An arginine on a loop of the target lay amid the modelled site, with the nanobody's framework, CDR2 and CDR3 gathered around it. The target was a bacterial HicA family toxin from a type II toxin-antitoxin system. Everything said here about structures and binding comes from computational prediction, not measurement.

Target sequence: MAKIPAFSSKDLEKALHNLGFTVDKSKGKGGHYKAKCPAEIVLQPGQKSFIIIPHTKEIYENLRNKILKEVKNFRFTEEQFLEALKK

Starting nanobody: QVQLQESGGGLVQAGGSLRLSCAASGNINSNNTMGWYRQAPGKEREFVASITSRGDTQYADSVKGRFTISRDNAKNTVYLQMNSLKPEDTAVYYCAVLLYTWTGRMKIRQYWGQGTQVTVSS

Predicted complex (target, then binder):
């Protein structure tokens, strides 16, 4: 398994923006944000069109791996996500 | 630009197999994902399978275990081996290429083939 580096919620928000997601910060309920996928991505039936940006101090390894899997389900690669984290 | 040429569609009985091919030509960078999508009458186009230039695959839940995507990077050609076909697999199958470029943010360009009909009779 490839090991991805630790990242904060702020790092995640920036990375998803760099990948072309649209972050909706106007949703105030619950305190978390949704990042909607780029319009070019064709989804499976029933697939949600967004990734939740968690509102936590730390994103532990199991959640980081889950987030990576979601990013890949939107037809991005691990390498693209890592690059987006560094920008 | 990118041109996509699909082949291999046809009529097959339930339980049968078909193999689709799609050759991509034109300006294709090494950072791409090739895939197959399908559209049945009266439905929206849906994702079937994808494969990255490094060989990482994804499949729609409805086709896992029955369909296999592969690619030949030297030929810029993607294949879809469809086994254990069911009438609900009947659709026009489209090949697509997603090209990724960084211009500050990632920019995605999407190219589609013309489609090939797959009809699975009961």
């Amino acid at each position: 398994m490839a090991k991805i580096p630790a990242f904060s919620s702020k790092d995640l928000e920036k990375a998803l923006h760099n990948l072309g997601f649209t972050v909706d910060k106007s949703k105030g309920k619950g305190g978390h944000y949704k990042a909607k996928c780029p319009a070019e991505i064709v989804l499976q039936p029933g697939q949600k069109s967004f990734i939740i940006i968690p509102h936590t101090k730390e994103i532990y390894e199991n959640l980081r791996n889950k987030i990576l899997k979601e990013v890949k389900n939107f037809r991005f690669t691990e390498e693209q996500f890592l690059e987006a984290l560094k920008k | 630009q990118v041109q996509l040429q699909e082949s291999g569609g046809g009529l097959v009985q339930a339980g049968g197999s078909l193999r689709l091919s799609c050759a991509a030509s034109g300006n294709i960078n090494s950072n791409n994902t090739m895939g197959w999508y399908r559209q049945a009458p009266g439905k929206e186009r849906e994702f079937v399978a994808s494969i990255t230039s490094r060989g990482d695959t994804q499949y729609a839940d409805s086709v896992k275990g029955r369909f296999t995507i592969s690619r030949d990077n030297a030929k810029n050609t993607v294949y879809l081996q469809m086994n254990s076909l069911k009438p609900e697999d009947t659709a026009v199958y489209y090949c697509a290429v997603l090209l990724y470029t960084w211009t500050g943010r990632m920019k995605i360009r999407q190219y589609w083939g013309q489609g090939t009909q797959v009809t699975v009779s009961s």

Residues are numbered sequentially along each chain, not by an antibody scheme, and every swap was in the nanobody. The target's arginine, R75, touched the nanobody's F47, Q58, L98 and Y100. CDR2 also reached the target's K72, T77 and E79, CDR3 extended to the helices bearing N18 and A84, and the framework covered the target loop from V42 to P45.

## Variant 1: position 52

T52→N, in CDR2, ranked higher than the starting design and became the current lead. Threonine had rested against the target's T77, whereas asparagine only grazed it. Elsewhere, the nanobody's F47 gained contact with target L43, and its M106 lost contact with target F76. These small shifts did not clearly explain the gain.

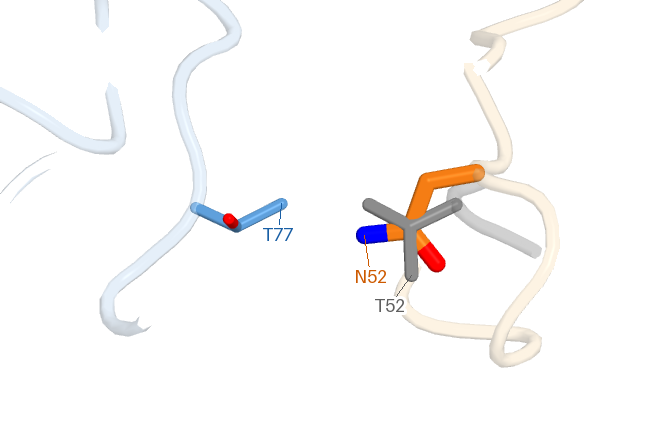
T52→N beside target T77, with the old side chain in gray, the new one in orange and the target in blue. The close-ups each come from a single predicted structure, whose polar contacts are dashed; the description keeps to bonds found in a majority of the models.

## Variant 2: positions 54, 102 and 105

R54→H in CDR2, with W102→N and R105→K in CDR3, was predicted to be severely damaging, and the lead stood. R54 had formed a salt bridge with target E79. W102 had spread across the target's N18, L19, E83, A84 and K87, while R105 had hydrogen-bonded to the backbone of target H17. No reliable complex emerged, so the new contacts were unknown. Losing tryptophan's broad ring was a plausible cause, though not an isolated one.

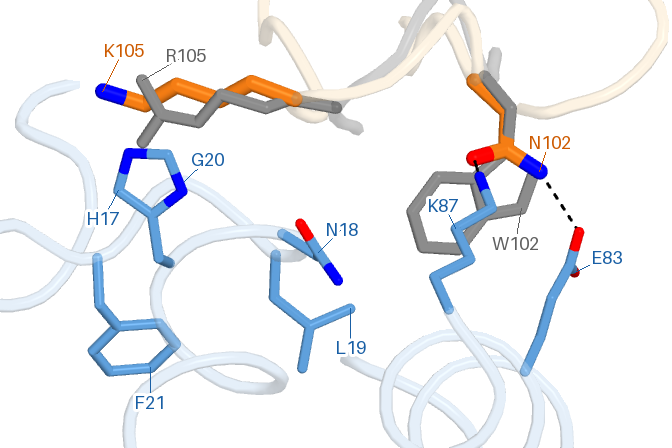
W102→N and R105→K beside target H17 to F21, E83 and K87.

## Variant 3: position 58

With Q58→I in CDR2, predicted binding was essentially unchanged, and the swap was not kept. Glutamine had hydrogen-bonded to the target's R75 and the backbone of its K72. Isoleucine simply leaned against R75, suggesting that nonpolar contact could stand in for those bonds.

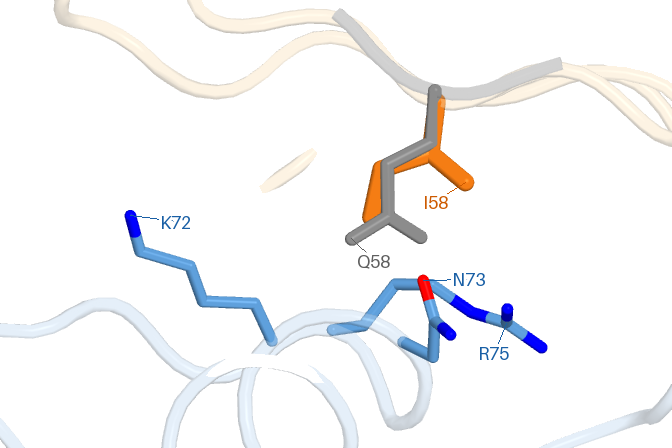
Q58→I near target K72, N73 and R75.

## Variant 4: positions 54, 56 and 58

The CDR2 swaps R54→E, D56→E and Q58→F together improved predicted binding, and all were carried forward. D56 had lacked a consistent partner, but the longer E56 formed a salt bridge with target K72. F58 gave up glutamine's hydrogen bonds to lie against that same lysine, and N52 settled against target T77. E54 traded a salt bridge with target E79 for an acid beside an acid, normally a cost. A better hold on K72 may have outweighed this, but the swaps' individual effects were not separated.

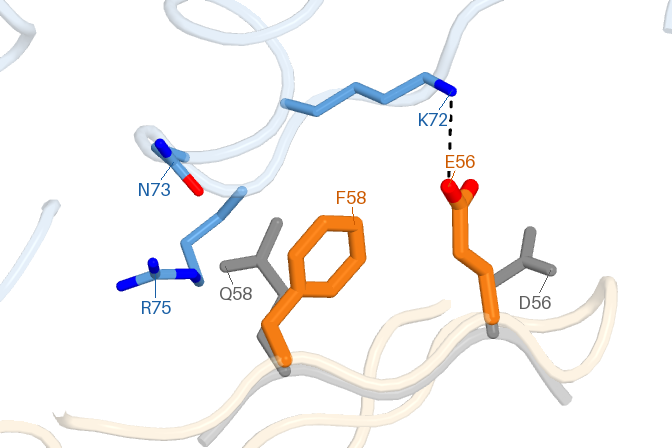
Q58→F and D56→E near target K72, N73 and R75.

## Variant 5: positions 52, 54 and 109

Combining N52→T and E54→R in CDR2 with R109→K in CDR3 ranked lower than the current lead and was set aside. T52 only brushed target T77, and R54 did not recover its salt bridge with target E79. Position 109 had no lasting contact either way. The nanobody's L98 lost target R75, while its I108 gained target I41. Restoring an opposite charge near E79 thus did not guarantee an ion pair.

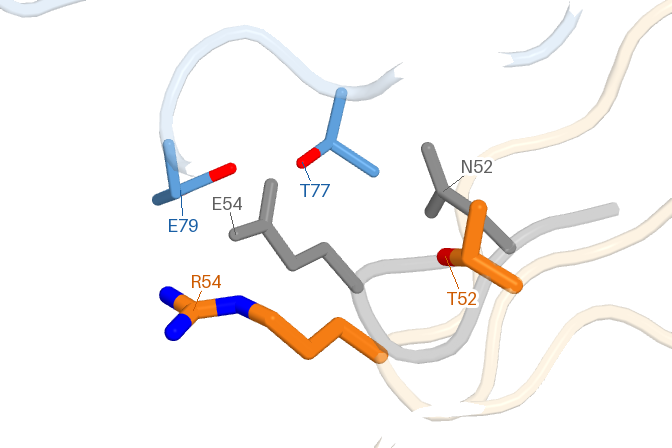
E54→R and N52→T near target T77 and E79.

## Variant 6: positions 52, 56 and 58

N52→T, E56→D and F58→Q, all returns to starting residues, reduced predicted binding and were not adopted. T52 still met target T77, but the shorter D56 lost the salt bridge to target K72. Q58 regained its hydrogen bonds and touched target N73, while the nanobody's F47 and Q110 lost contact with target L43 and E40, respectively. Keeping E54 was evidently not enough to preserve the lead's advantage.

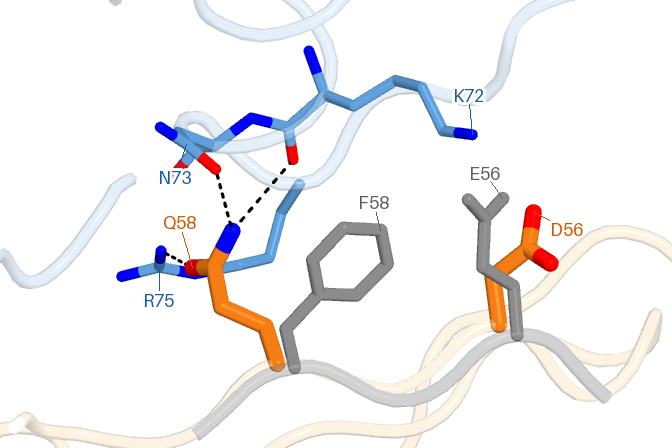
F58→Q and E56→D near target K72, N73 and R75.

## Variant 7: positions 56, 58 and 103

E56→D and F58→E, joined by T103→S in CDR3, were predicted to diminish binding, so the lead held. This time D56 kept the salt bridge with target K72. E58 left that lysine for a salt bridge with target R75 and a hydrogen bond to target Q44, while position 103 remained without a partner. Despite further new contacts, the nanobody's F47 lost its backbone hydrogen bond and packing with target L43, and its A60 lost target Q44. The polar gains may have come at the framework's expense.

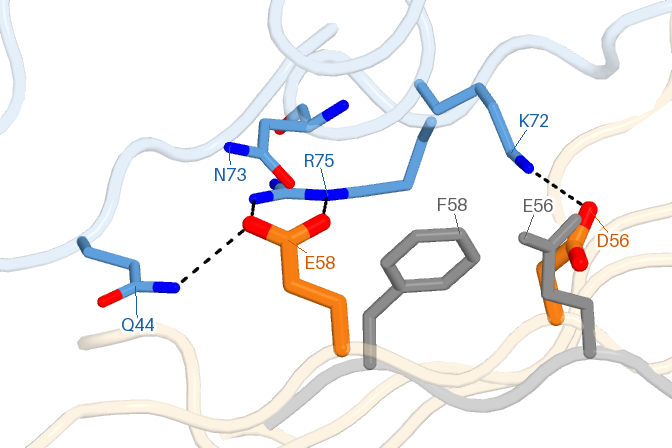
F58→E and E56→D near target Q44, K72, N73 and R75.

## Variant 8: positions 56, 58 and 109

E56→D and F58→E, now with R109→K, also ranked lower and were dropped. D56 and E58 formed the same salt bridges, K109 found no regular partner, and the same framework contacts vanished. The repetition pointed to the shared CDR2 pair, and perhaps to the loss of phenylalanine, since the bridge to target K72 survived both times.

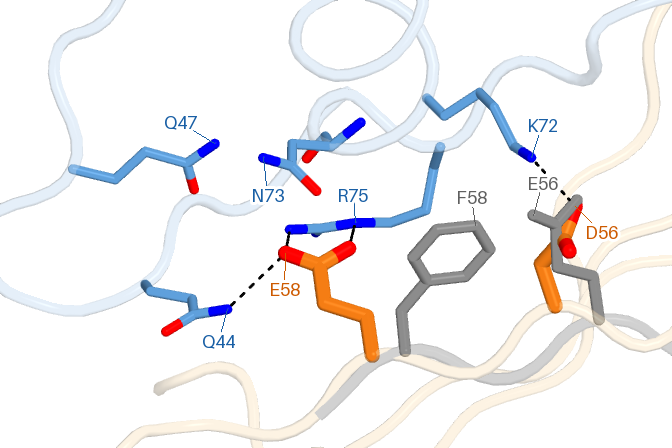
F58→E and E56→D near target Q44, Q47, K72, N73 and R75.

## Variant 9: positions 28, 55 and 109

I28→L in CDR1, G55→D in CDR2 and R109→H in CDR3 were predicted to be advantageous as a set, and this variant became the current lead. None of these positions touched the target consistently, before or after. An effect on loop shape or overall charge was possible, but the contacts offered no explanation.

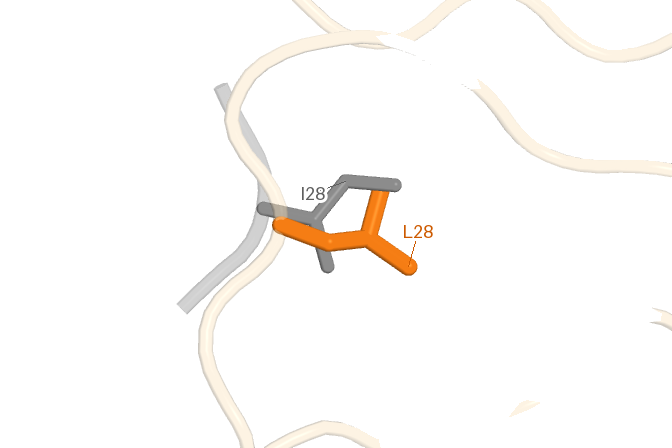
I28→L, with no target residue close enough to be drawn.

## Variant 10: position 31

N31→Y in CDR1 was predicted to be tolerated, without a gain, and the lead kept asparagine. Its hydrogen bond to target Q80 gave way to a glancing contact between tyrosine and target E79, so that bond appeared dispensable.

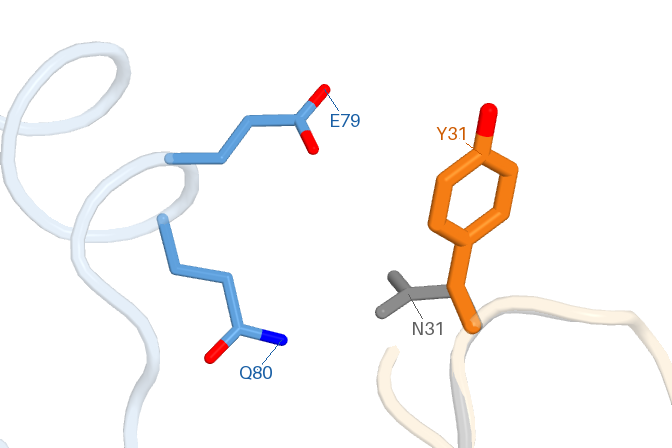
N31→Y near target E79 and Q80.

## Variant 11: positions 33, 52 and 108

T33→S, N52→K and I108→V, one in each CDR, ranked far lower and were discarded. T33 had skimmed target R75, N52 had met target T77, and I108 had nestled against the target's P38, I41 and F76. The variant could not be placed on the target with confidence. A long, charged lysine might have fitted poorly, or valine might have underfilled the hydrophobic patch, but no swap could be singled out.

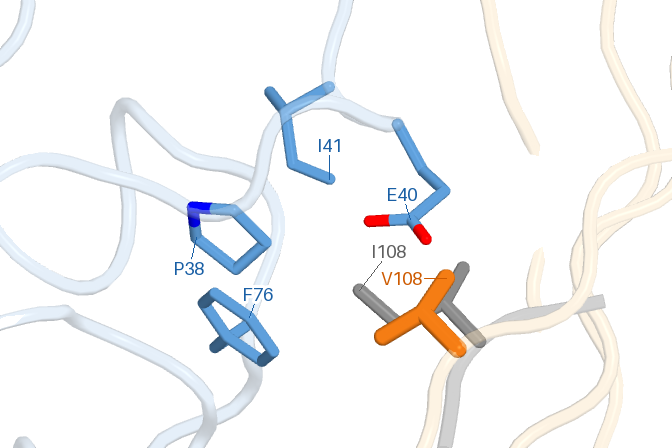
I108→V near target P38, E40, I41 and F76.

## Variant 12: positions 50, 98 and 105

Predicted binding fell sharply with S50→R in CDR2 plus L98→Y and R105→T in CDR3, leaving the lead in place. Where serine had only grazed target R75, R50 pressed another positive charge against it, although it also hydrogen-bonded to the backbone of target K72. Y98 lost most of leucine's contact with R75. T105 still touched target N18 but lost arginine's bonds to the backbone of target H17 and F21. The nanobody shifted, and its framework let go of target V42 and L43. Repulsion, crowding and lost bonds could all have contributed.

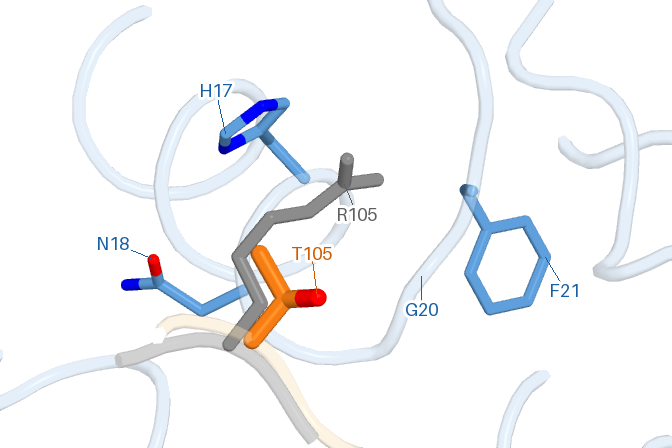
R105→T near target H17, N18, G20 and F21.

## Variant 13: position 110

Q110→I in CDR3 left the ranking about level and was not carried forward. Isoleucine kept contact with target E40 but lost glutamine's hydrogen bond to its backbone, while the nanobody's S50 gained a bond to target R75. The lost bond seemed either minor or compensated.

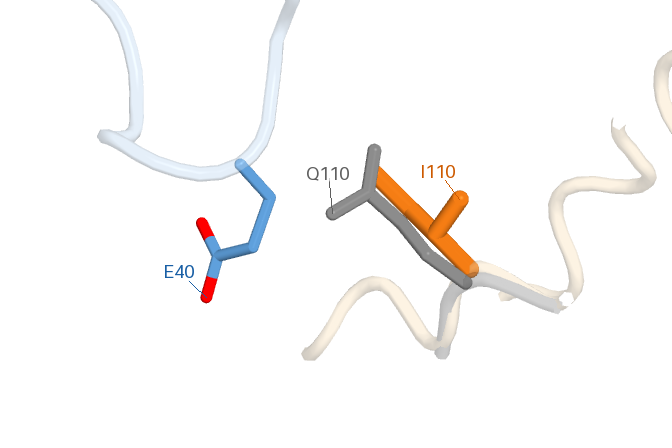
Q110→I beside target E40.

## Variant 14: position 54

E54→N made no appreciable difference to predicted binding, and the lead retained glutamate. In the current lead, E54 touched target T77 and hydrogen-bonded to the backbone of target E79, despite their matching charges. Neutral asparagine also bonded to E79, suggesting that a polar group sufficed and the negative charge was not required.

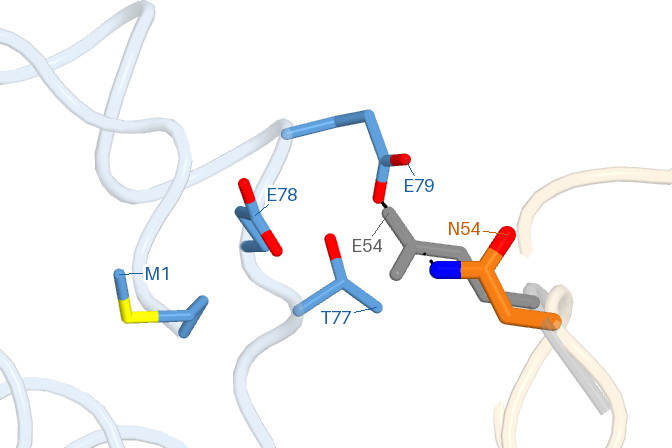
E54→N near target T77, E78 and E79.

## Variant 15: position 100

Y100→F in CDR3 was predicted to be damaging and was not kept. Phenylalanine preserved the ring's contacts with target F76 and Q80 but lost the hydrogen bond to the backbone of target R75. Because only a hydroxyl was removed, that bond was the likely reason to prefer tyrosine.

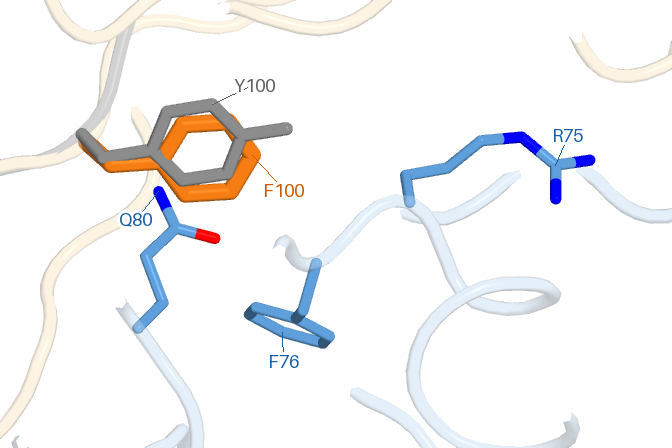
Y100→F near target R75, F76 and Q80.

## Variant 16: positions 52, 54 and 56

Reverting CDR2 with N52→T, E54→R and E56→D ranked much lower, and the current lead stayed. T52 kept contact with target T77, but R54 hardly reached target E79 and lost glutamate's backbone bond. D56 disengaged from target K72, and the nanobody's L98 again lost target R75. Loosening CDR2 at both E79 and K72 may have accounted for the size of the drop.

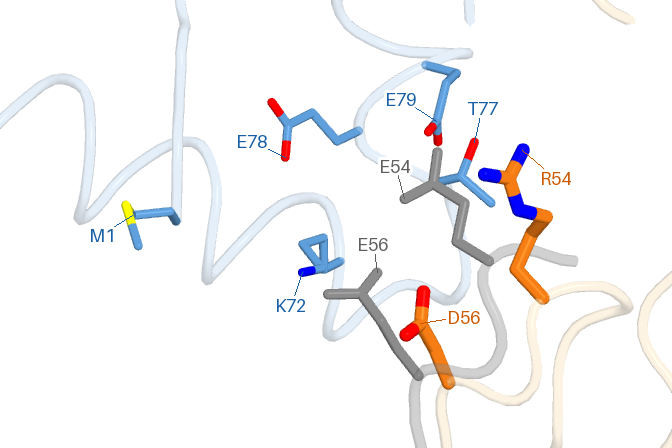
E54→R and E56→D near target K72, T77, E78 and E79.

## Variant 17: positions 54, 102 and 105

E54→N, W102→M and R105→Q together reduced predicted binding and were passed over. N54 bonded to target E79, as before. Methionine retained the target's N18, A84 and K87 but missed L19 and E83, which tryptophan had covered. Q105 kept the backbone bond to target H17 and touched target G20, but lost the bond to target F21. Since E54→N alone had been tolerated, the CDR3 pair was the probable cause.

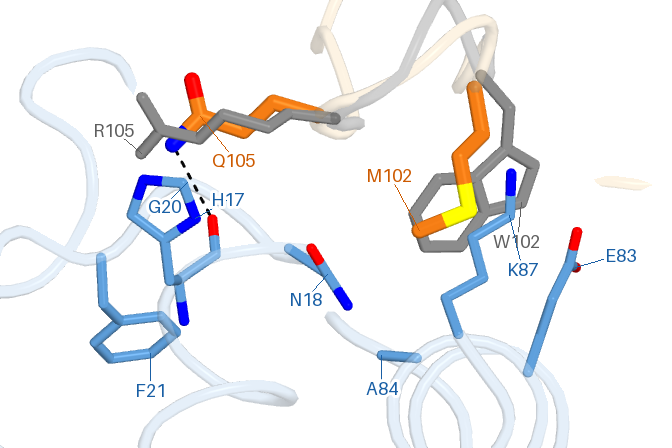
W102→M and R105→Q near target H17, N18, F21, E83, A84 and K87.

## Variant 18: position 59

Y59→Q in CDR2 ranked alongside the current lead without replacing it. Tyrosine had made only faint contact with target Q44, and glutamine made none that lasted. The nanobody's E54 came near another acid, target E78, with no evident net cost.

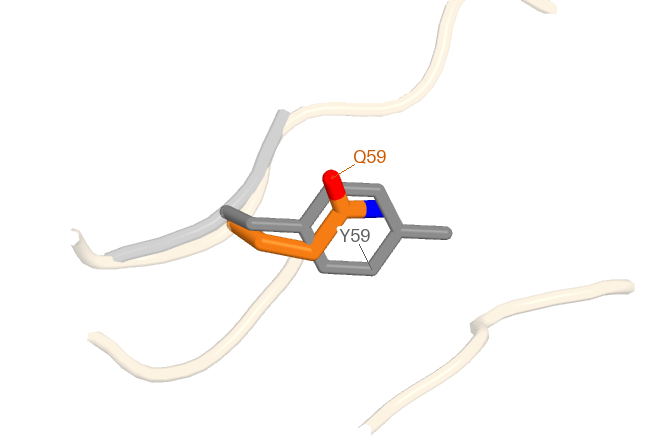
Y59→Q, with no target residue close enough to be drawn.

## Variant 19: position 100

Y100→H was predicted to diminish binding, so tyrosine stayed. Histidine still lay against target F76 and Q80 and added a hydrogen bond to Q80, but lost the one to the backbone of target R75. Together with the phenylalanine result, this suggested that the position needed tyrosine's reach to that backbone, which a bond elsewhere did not replace.

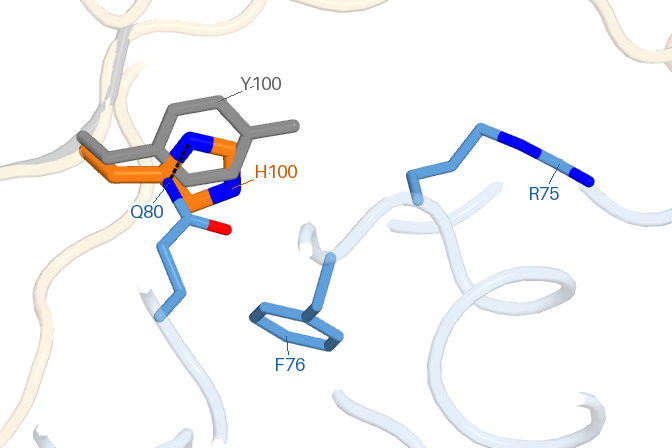
Y100→H near target R75, F76 and Q80.

## The resulting design

The best design overall was variant 9, which ranked far higher than the start and had a confidently predicted interface. It carried I28→L, T52→N, R54→E, G55→D, D56→E, Q58→F and R109→H.

Final nanobody: QVQLQESGGGLVQAGGSLRLSCAASGNLNSNNTMGWYRQAPGKEREFVASINSEDETFYADSVKGRFTISRDNAKNTVYLQMNSLKPEDTAVYYCAVLLYTWTGRMKIHQYWGQGTQVTVSS

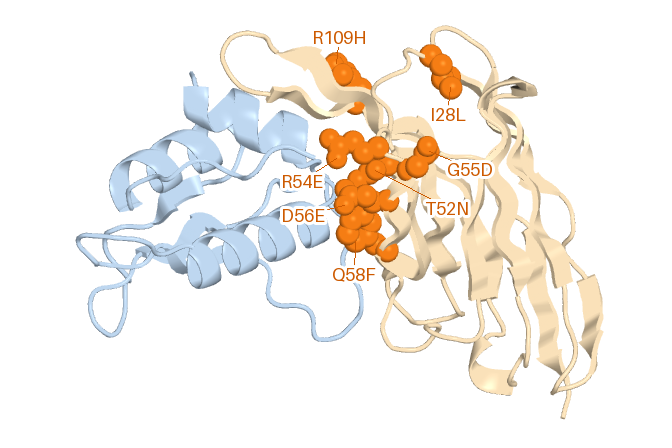
The whole final complex, with the target in pale blue, the nanobody in pale orange and the side chains that differ from the start as orange spheres.

## What the target wanted

In CDR3, the predictions favored tyrosine at 100, with its ring against target F76 and Q80 and its hydroxyl reaching the backbone of target R75. They also favored keeping the broad W102 across the target's helices, the long R105 at the backbone of target H17 and F21, and the hydrophobic L98 and I108, although these were only changed in groups. The nanobody's M106 and its framework contacts through Y37, E46, F47, A60, D61 and W112 were never tested by a swap.

In CDR2, the predictions favored asparagine at 52, glutamate or asparagine at 54, and glutamate at 56 paired with phenylalanine at 58 against target K72. Positions 31, 59 and 110 tolerated the swaps tried.

Combinations that put arginine at 50 beside target R75, lysine at 52, arginine back at 54, or aspartate at 56 with glutamate at 58 were disfavored. New polar contacts were a poor guide when the framework lost its hold on target L43, and the predictions favored keeping that framework contact and the CDR3 contacts together.